Designing a nanobody against the Conodipine-M alpha chain

The target is the Conodipine-M alpha chain from Mytilus.

Target sequence: MFSRISLITLLCLSPWFARGDKCQTNQYINGCSIPLGIHLFFQDTFTPSCNRHDICYFCADHYGKTKEDCDSTFHTNMKSACNNVNKRFLLPAHYRCTAAAYTYFEAVSGFAGFAFEKPSPAWCAESWTKSCLFLS

Starting nanobody, numbered sequentially along the chain: QVQLVESGGGLVQAGDSLRLSCAASGRTVPLLSMGWFRQAPGKERERVASIRLSDGKTDYADSVKGRFTISRDNAKRTLYLQMNTLKPEDTAVYYCAALSVEFEFYWGQGTQVTVSS

Predicted starting complex, target first:
């Protein structure tokens, strides 16, 4: 295989190299299914929030955050996702979305403690993980 | 509808043990998880322990880990909380709770646990 500097430039343009949010494209996430293993309304809308919550449950201990911090951020991120739904749908869809967000939040708050990692695994020291714990 | 009824609360001395029971009755709906919560006067309700019913995996709040044990007897439809080495800080109303496959939450009426020094 001939390797020129221009071939390296072409690889930097590949779609997977251009992805910016490692919170959504890593081997540790499992979407909205991990804590409870159930299918819920608005699952596609909430998947980005669930992925960040998954990383938060692994890495919160490394950053001095609690399960409660993860769950609170999760709720806020889901409510923010509902605002995007509201811009595209009728107002009743927005209210159903925020109700579903609260149900997801209550479920993880009360019953998902088994999934919270303490101590955090070593890969949480990787620099990309910290941003996953913040509001999106 | 699932009805949850707690029992086994009472007044005990610090260092004592107590076992709470939660009997599930009424129409049977499949459950995903069950757990114990508690609320002390002037405080918010907090998680104590939970169990995922599909595989029996348990979780405990840090304040009770190593002292409390959650378990279930499927044949009796009963959830238990064994509380060992009780402290005055464990004084609260203890609630049994369940989450159904339909994402409905069920709560018992609560049972008082008082631990005197």
């Amino acid at each position: 295989m001939f390797s020129r500097i221009s071939l390296i430039t072409l690889l930097c343009l590949s779609p997977w190299f251009a992805r910016g949010d490692k919170c959504q494209t890593n081997q540790y996430i499992n979407g909205c299914s991990i804590p409870l293993g159930i299918h819920l309304f608005f699952q596609d809308t909430f998947t980005p929030s669930c992925n960040r919550h998954d990383i938060c449950y692994f890495c919160a201990d490394h950053y001095g955050k609690t399960k409660e911090d993860c769950d609170s951020t999760f709720h806020t991120n889901m409510k923010s996702a509902c605002n995007n739904v509201n811009k595209r749908f009728l107002l009743p869809a927005h209210y159903r979305c925020t109700a579903a967000a609260y149900t997801y939040f209550e479920a993880v708050s009360g019953f998902a403690g088994f999934a919270f990692e303490k101590p955090s695994p070593a890969w949480c020291a990787e620099s990309w993980t910290k941003s996953c714990l913040f509001l999106s | 509808q699932v009805q949850l009824v707690e029992s086994g609360g009472g007044l005990v001395q610090a260092g004592d043990s107590l076992r709470l029971s939660c009997a599930a009755s009424g129409r049977t709906v499949p459950l995903l998880s069950m757990g114990w919560f508690r609320q002390a006067p002037g405080k918010e309700r907090e998680r104590v322990a939970s169990i995922r019913l599909s595989d029996g995996k348990t979780d405990y709040a840090d304040s009770v880990k190593g002292r409390f044990t959650i378990s279930r007897d499927n044949a009796k439809r009963t959830l238990y909380l064994q509380m060992n080495t009780l402290k005055p800080e464990d004084t609260a109303v203890y609630y049994c709770a369940a989450l159904s496959v339909e994402f409905e939450f069920y709560w018992g009426q609560g049972t008082q646990v008082t631990v005197s020094s």

All structures and binding outcomes described here are computational predictions, not measurements.

1. What happens when the starting nanobody, the first parent sequence, receives Phe105Arg in CDR3?

Result: The swap is predicted to be strongly deleterious. Binder Phe105 rests against Glu106, Ala107 and Phe111 on a helical part of the target, whereas the arginine variant has no reliably modelled binding position. Although target Glu106 might seem a good partner for a positive charge, the largely nonpolar surface probably suits an aromatic ring better. Phe105 stays.

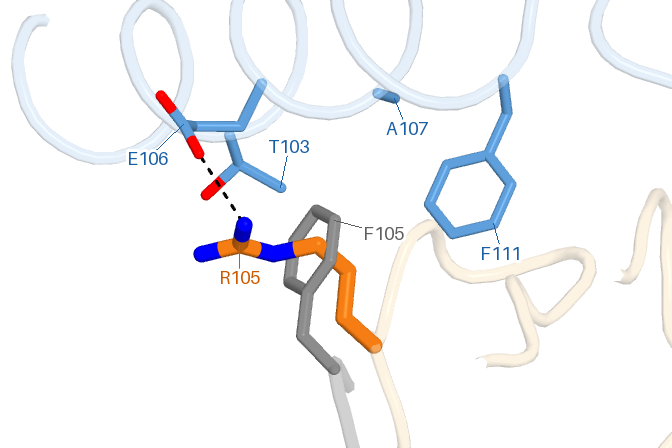
Phe105Arg is shown with the old side chain in gray, the new one in orange, and target Thr103, Glu106, Ala107 and Phe111 in blue. Each close-up shows one of several predicted models, with close polar atoms joined by dashes; only those that persist from model to model count as bonds in the text.

2. How does Leu32His/Ser50Thr, pairing a CDR1 swap with one in CDR2, compare with the parent sequence?

Result: This variant ranks higher. Binder Leu32 has no consistent contact with the target, but His32 lies against Leu36 and Ile38 in a target loop and forms a hydrogen bond to the Leu36 backbone. Binder Ser50 only grazes target Gly110 and Phe111, while Thr50, with its extra methyl group, packs against Phe111. Either swap could account for the gain, and both enter the parent sequence.

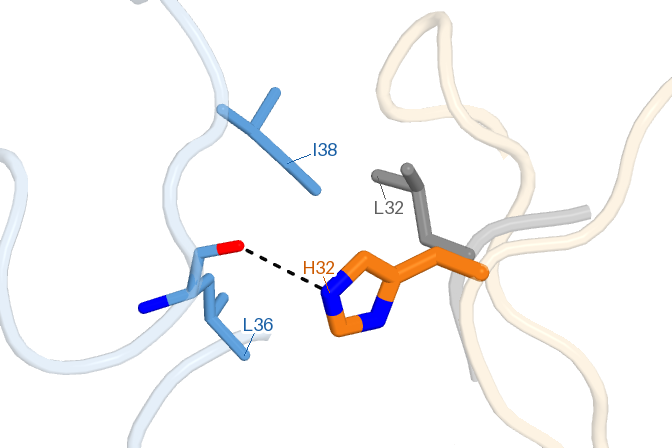
Leu32His is shown beside target Leu36 and Ile38.

3. What is the effect of Lys57Arg in CDR2?

Result: The swap is predicted to be neutral. Binder Lys57 leans on target Phe114, and arginine keeps that contact while adding a hydrogen bond to the same residue's backbone. Both side chains are long and positively charged, so they may serve much the same purpose, with the new bond perhaps only replacing one to water. The parent sequence keeps Lys57.

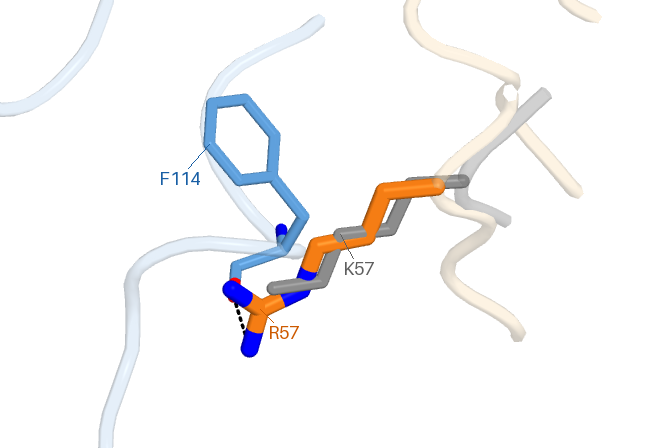
Lys57Arg is shown next to target Phe114.

4. How does the nanobody fare with Lys57Trp/Asp59Lys, both in CDR2?

Result: It ranks far lower. In the parent sequence, Lys57 contacts target Phe114, and Asp59 contacts target Gly113 and Phe114. The variant cannot be placed on the target with confidence, so its contacts are unknown. A bulky ring at 57 could crowd this patch, and reversing the charge at 59 could upset its electrostatics, but the two effects cannot be separated. Neither swap is kept.

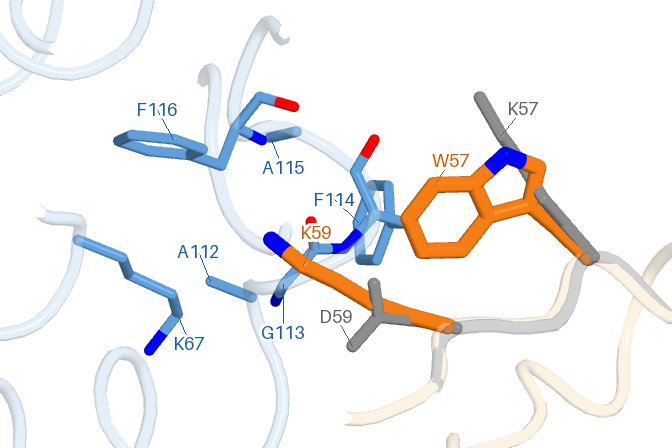
Lys57Trp/Asp59Lys is laid onto the parent sequence's pose, near target residues including Lys67, Gly113 and Phe114.

5. What does Leu99Asp do in CDR3?

Result: It is predicted to be very harmful. Binder Leu99 touches both Ile38 in the target loop and Phe111 in the helical region, and with aspartate there is no dependable model of the complex. The likely reason is that leucine fits between these hydrophobic side chains, where a shorter, charged group would shed water without finding a partner. Leu99 is retained.

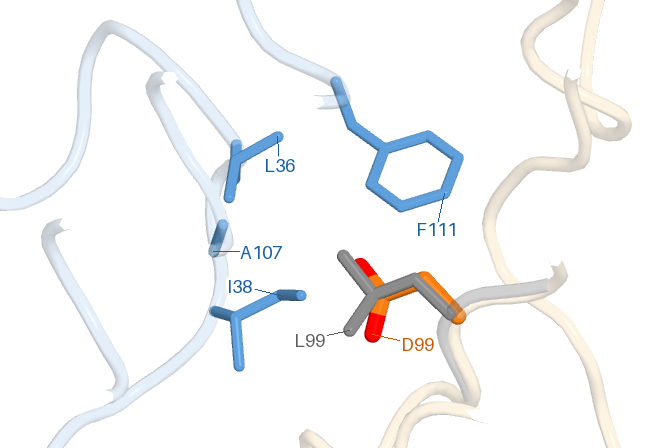
Leu99Asp is laid onto the parent sequence's pose, with target Leu36, Ile38, Ala107 and Phe111.

6. What if that swap is combined with its CDR3 neighbour, as Ala98Gly/Leu99Asp?

Result: The pair ranks far below the parent sequence. Binder Ala98 makes only a glancing contact with target Phe111, beside Leu99's firmer contacts with target Ile38 and Phe111, and the variant again has no trustworthy binding position. Any flexibility that glycine adds evidently fails to compensate for the aspartate, which is enough to cause a large drop alone. Both swaps are discarded.

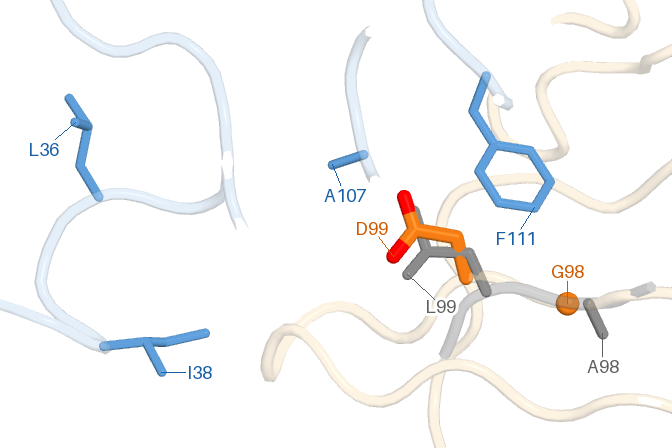
Ala98Gly/Leu99Asp is shown with target Leu36, Ile38, Ala107 and Phe111.

7. Where does His32Ala in CDR1 leave the design?

Result: The swap is predicted to be harmless, with about the same rank. Binder Ala32 gives up histidine's hydrogen bond and its packing against target Leu36 and Ile38, and merely brushes target Pro35. Those histidine contacts therefore seem dispensable. The gain in variant 2 may owe more to Thr50 or to removing leucine, though neither is tested alone. His32 remains in the parent sequence.

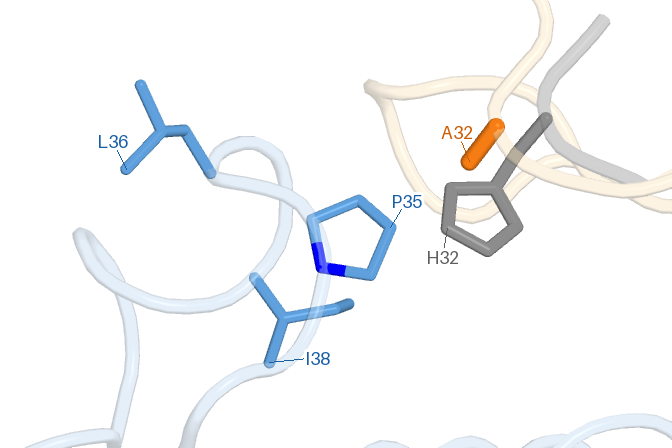
His32Ala is shown beside target Pro35, Leu36 and Ile38.

8. How does the design respond to Val101Asn in CDR3?

Result: The change is predicted to be beneficial. Valine and asparagine both make only faint contact with target Ile38, so the contacts do not explain the gain. One possibility is that a polar amide suits a position at the fringe of the interface, or favors a useful CDR3 shape. Asn101 joins the parent sequence.

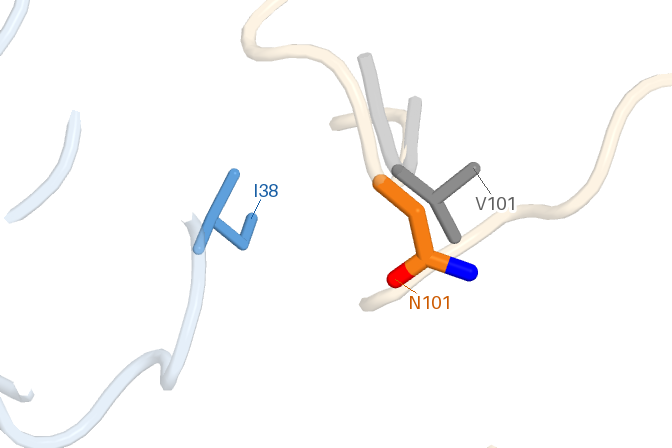
Val101Asn is shown near target Ile38.

9. What follows from Ser33Gly in CDR1?

Result: The variant ranks lower. Binder Ser33 sits against target Phe111, which glycine, lacking a side chain, scarcely reaches. Losing this small contact may be the cost, and glycine could also make CDR1 more mobile. Ser33 stays.

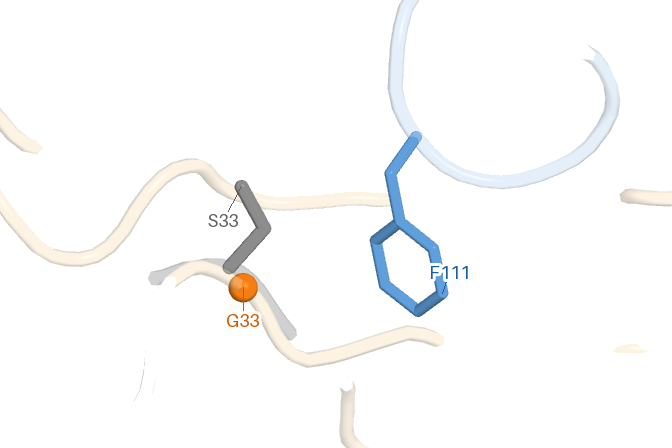
Ser33Gly is shown next to target Phe111.

10. What about Ser33Val at the same position?

Result: Valine is predicted to be deleterious. Like serine, it packs against target Phe111. Elsewhere, binder Lys57 gains a hydrogen bond to the backbone of target Phe114, and binder Phe105 gains contact with target Thr103, so the contacts offer no clear reason for the drop. Taken with the glycine variant, this suggests that the position prefers a small, polar side chain. The parent sequence is unchanged.

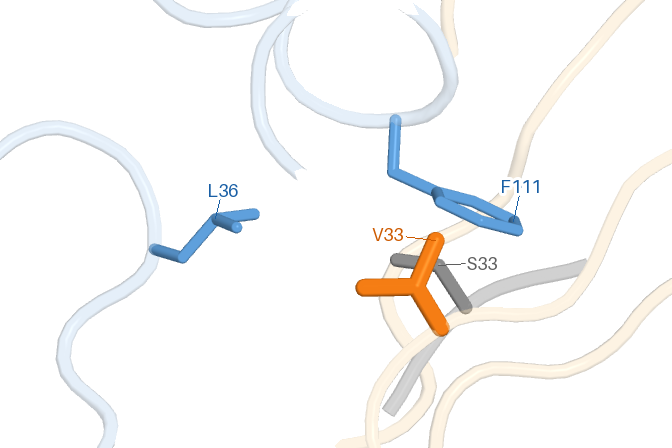
Ser33Val is shown with target Leu36 and Phe111.

11. How does Leu99Tyr in CDR3 compare with the parent sequence?

Result: It ranks far lower. In the current parent sequence, Leu99 contacts target Ile38, Ala107 and Phe111, and tyrosine keeps only the last two. The nanobody also shifts, and its His32 and Phe103 both lose their packing against target Ile38. The larger, rigid ring probably fits poorly in leucine's space and displaces the binder from the target loop. Leu99 is kept.

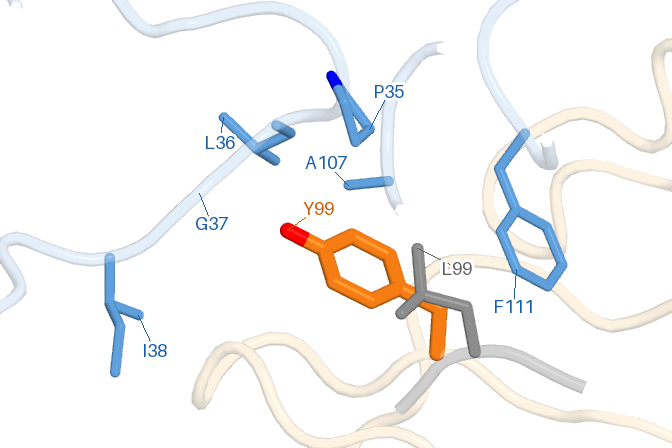
Leu99Tyr is shown among target residues including Leu36, Ile38, Ala107 and Phe111.

12. What is the effect of Phe103Leu in CDR3?

Result: The swap is predicted to be helpful. Binder Phe103 spreads across target Ile38, His39, Leu40, Thr103, Tyr104 and Ala107, while leucine confines itself to Ile38, Thr103 and Tyr104. It still bridges the target's loop and helix, and a smaller hydrophobic side chain may settle between them with less strain. Fit appears to matter more here than breadth of contact. Leu103 is carried into the parent sequence.

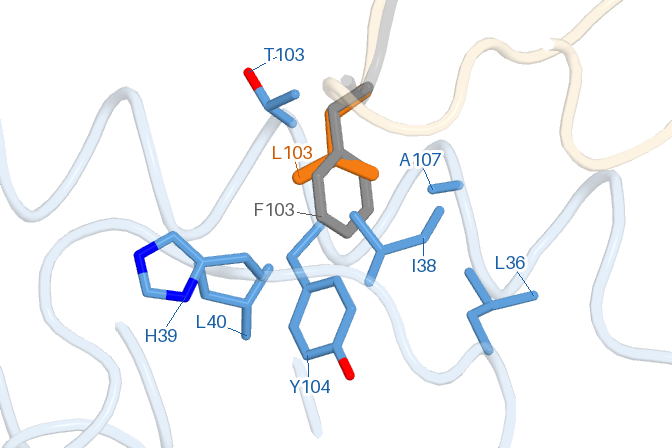
Phe103Leu is shown among target residues including Ile38, His39, Leu40, Thr103, Tyr104 and Ala107.

13. What happens with Ala97Met/Leu99Phe, both in CDR3?

Result: The combination is predicted to be highly deleterious. In the parent sequence, Ala97 just reaches target Phe111, and Leu99 nestles against target Ile38, Ala107 and Phe111. With both enlarged, no convincing bound arrangement emerges. Crowding is a plausible cause and would agree with the tyrosine variant at 99, although methionine may contribute too. Neither swap is adopted.

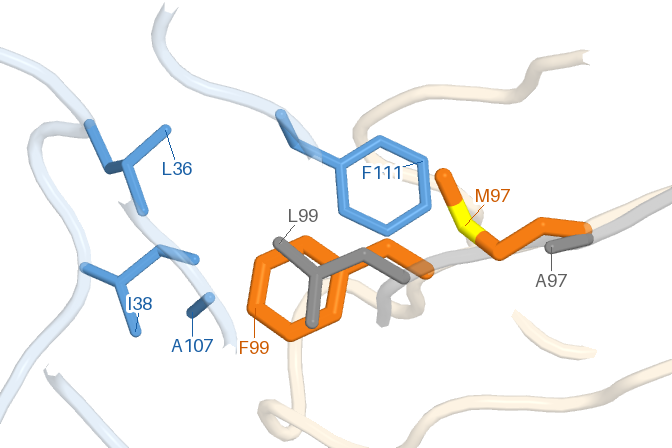
Ala97Met/Leu99Phe is laid onto the parent sequence's pose, with target Leu36, Ile38, Ala107 and Phe111.

14. How does Ser33Val/Asn101Thr, spanning CDR1 and CDR3, fare?

Result: This variant ranks lower. Binder Val33 keeps serine's contact with target Phe111 and adds Phe114, while Thr101 skims target His39 as well as the Ile38 that asparagine grazes. Binder Lys57 gains a hydrogen bond to the backbone of target Phe114, and binder Ala97 now packs against target Phe111. These additions do not account for the decline. Valine is a suspect given variant 10, but threonine's share is unknown. Ser33 and Asn101 stay.

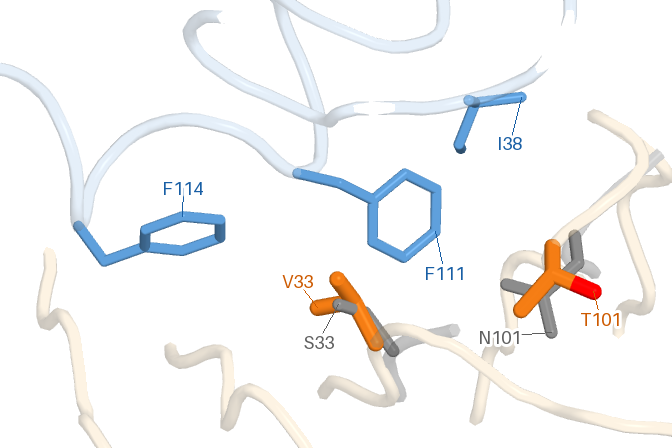
Ser33Val/Asn101Thr is shown with target Ile38, Phe111 and Phe114.

15. What does Ser33Val/Ser100Thr, also in CDR1 and CDR3, do?

Result: The pair is predicted to be harmful. Binder Val33 again reaches target Phe114 in addition to Phe111, and position 100 has only marginal contact with target Ile38 as either serine or threonine. The extra hydrogen bond from binder Lys57 and the packing by binder Ala97 reappear, but binder His32 no longer packs against target Leu36. Every variant with Val33 ranks lower, which points to valine without clearing Thr100. The parent sequence stands.

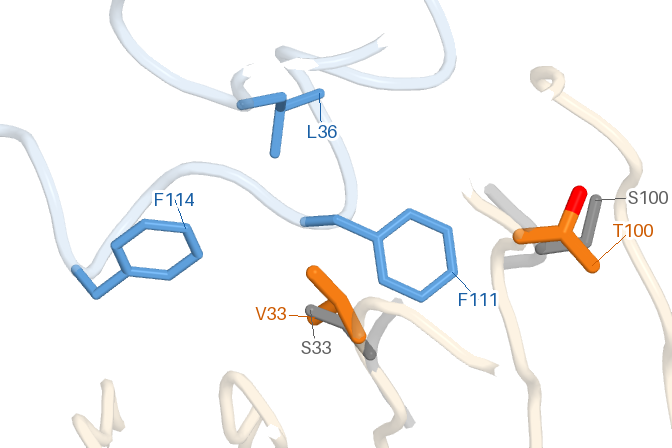
Ser33Val/Ser100Thr is shown with target Leu36, Phe111 and Phe114.

The best design overall carries Leu32His/Ser50Thr/Val101Asn/Phe103Leu. It ranks far higher than the starting nanobody, and its interface is predicted with moderate confidence.

Final sequence: QVQLVESGGGLVQAGDSLRLSCAASGRTVPLHSMGWFRQAPGKERERVATIRLSDGKTDYADSVKGRFTISRDNAKRTLYLQMNTLKPEDTAVYYCAALSNELEFYWGQGTQVTVSS

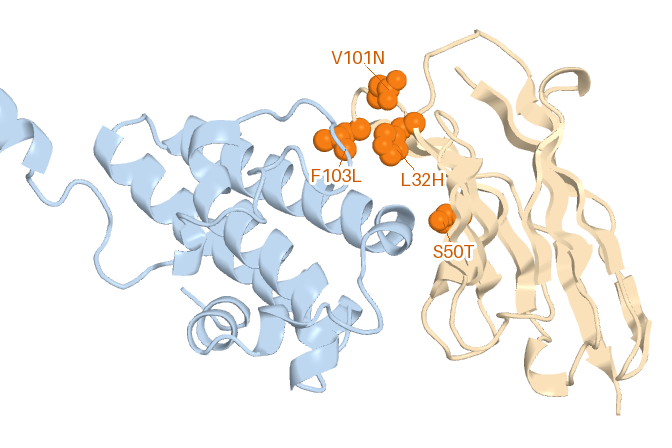
The whole final complex is shown with the target in pale blue, the binder in pale orange, and the side chains that differ from the start as orange spheres.

What does this target want from a binder? The predictions favor well-fitted hydrophobic packing across target Ile38, Ala107 and Phe111, much of it from CDR3. The preferred binder residues are leucine at 99, leucine over phenylalanine at 103, and phenylalanine over arginine at 105. Around this core, they favor the small, polar serine at 33, asparagine at the peripheral position 101, and threonine at 50 together with histidine at 32, although alanine serves about as well at 32.

Binder Arg52, Lys57 and Asp59 cover target Phe114, and either lysine or arginine suits position 57. In the modelled framework, Phe37 lies against target Gly110 and Phe111, Asp62 forms a salt bridge with target Lys118, and Arg47 sits near the like charge of target Lys67, but no variant tests these framework residues.

The predictions argue against aspartate or a large ring at binder position 99, arginine at 105, glycine or valine at 33, and the Lys57Trp/Asp59Lys pair. They appear to reward side chains of suitable size and polarity, since extra contacts and hydrogen bonds alone do not reliably raise a design's rank.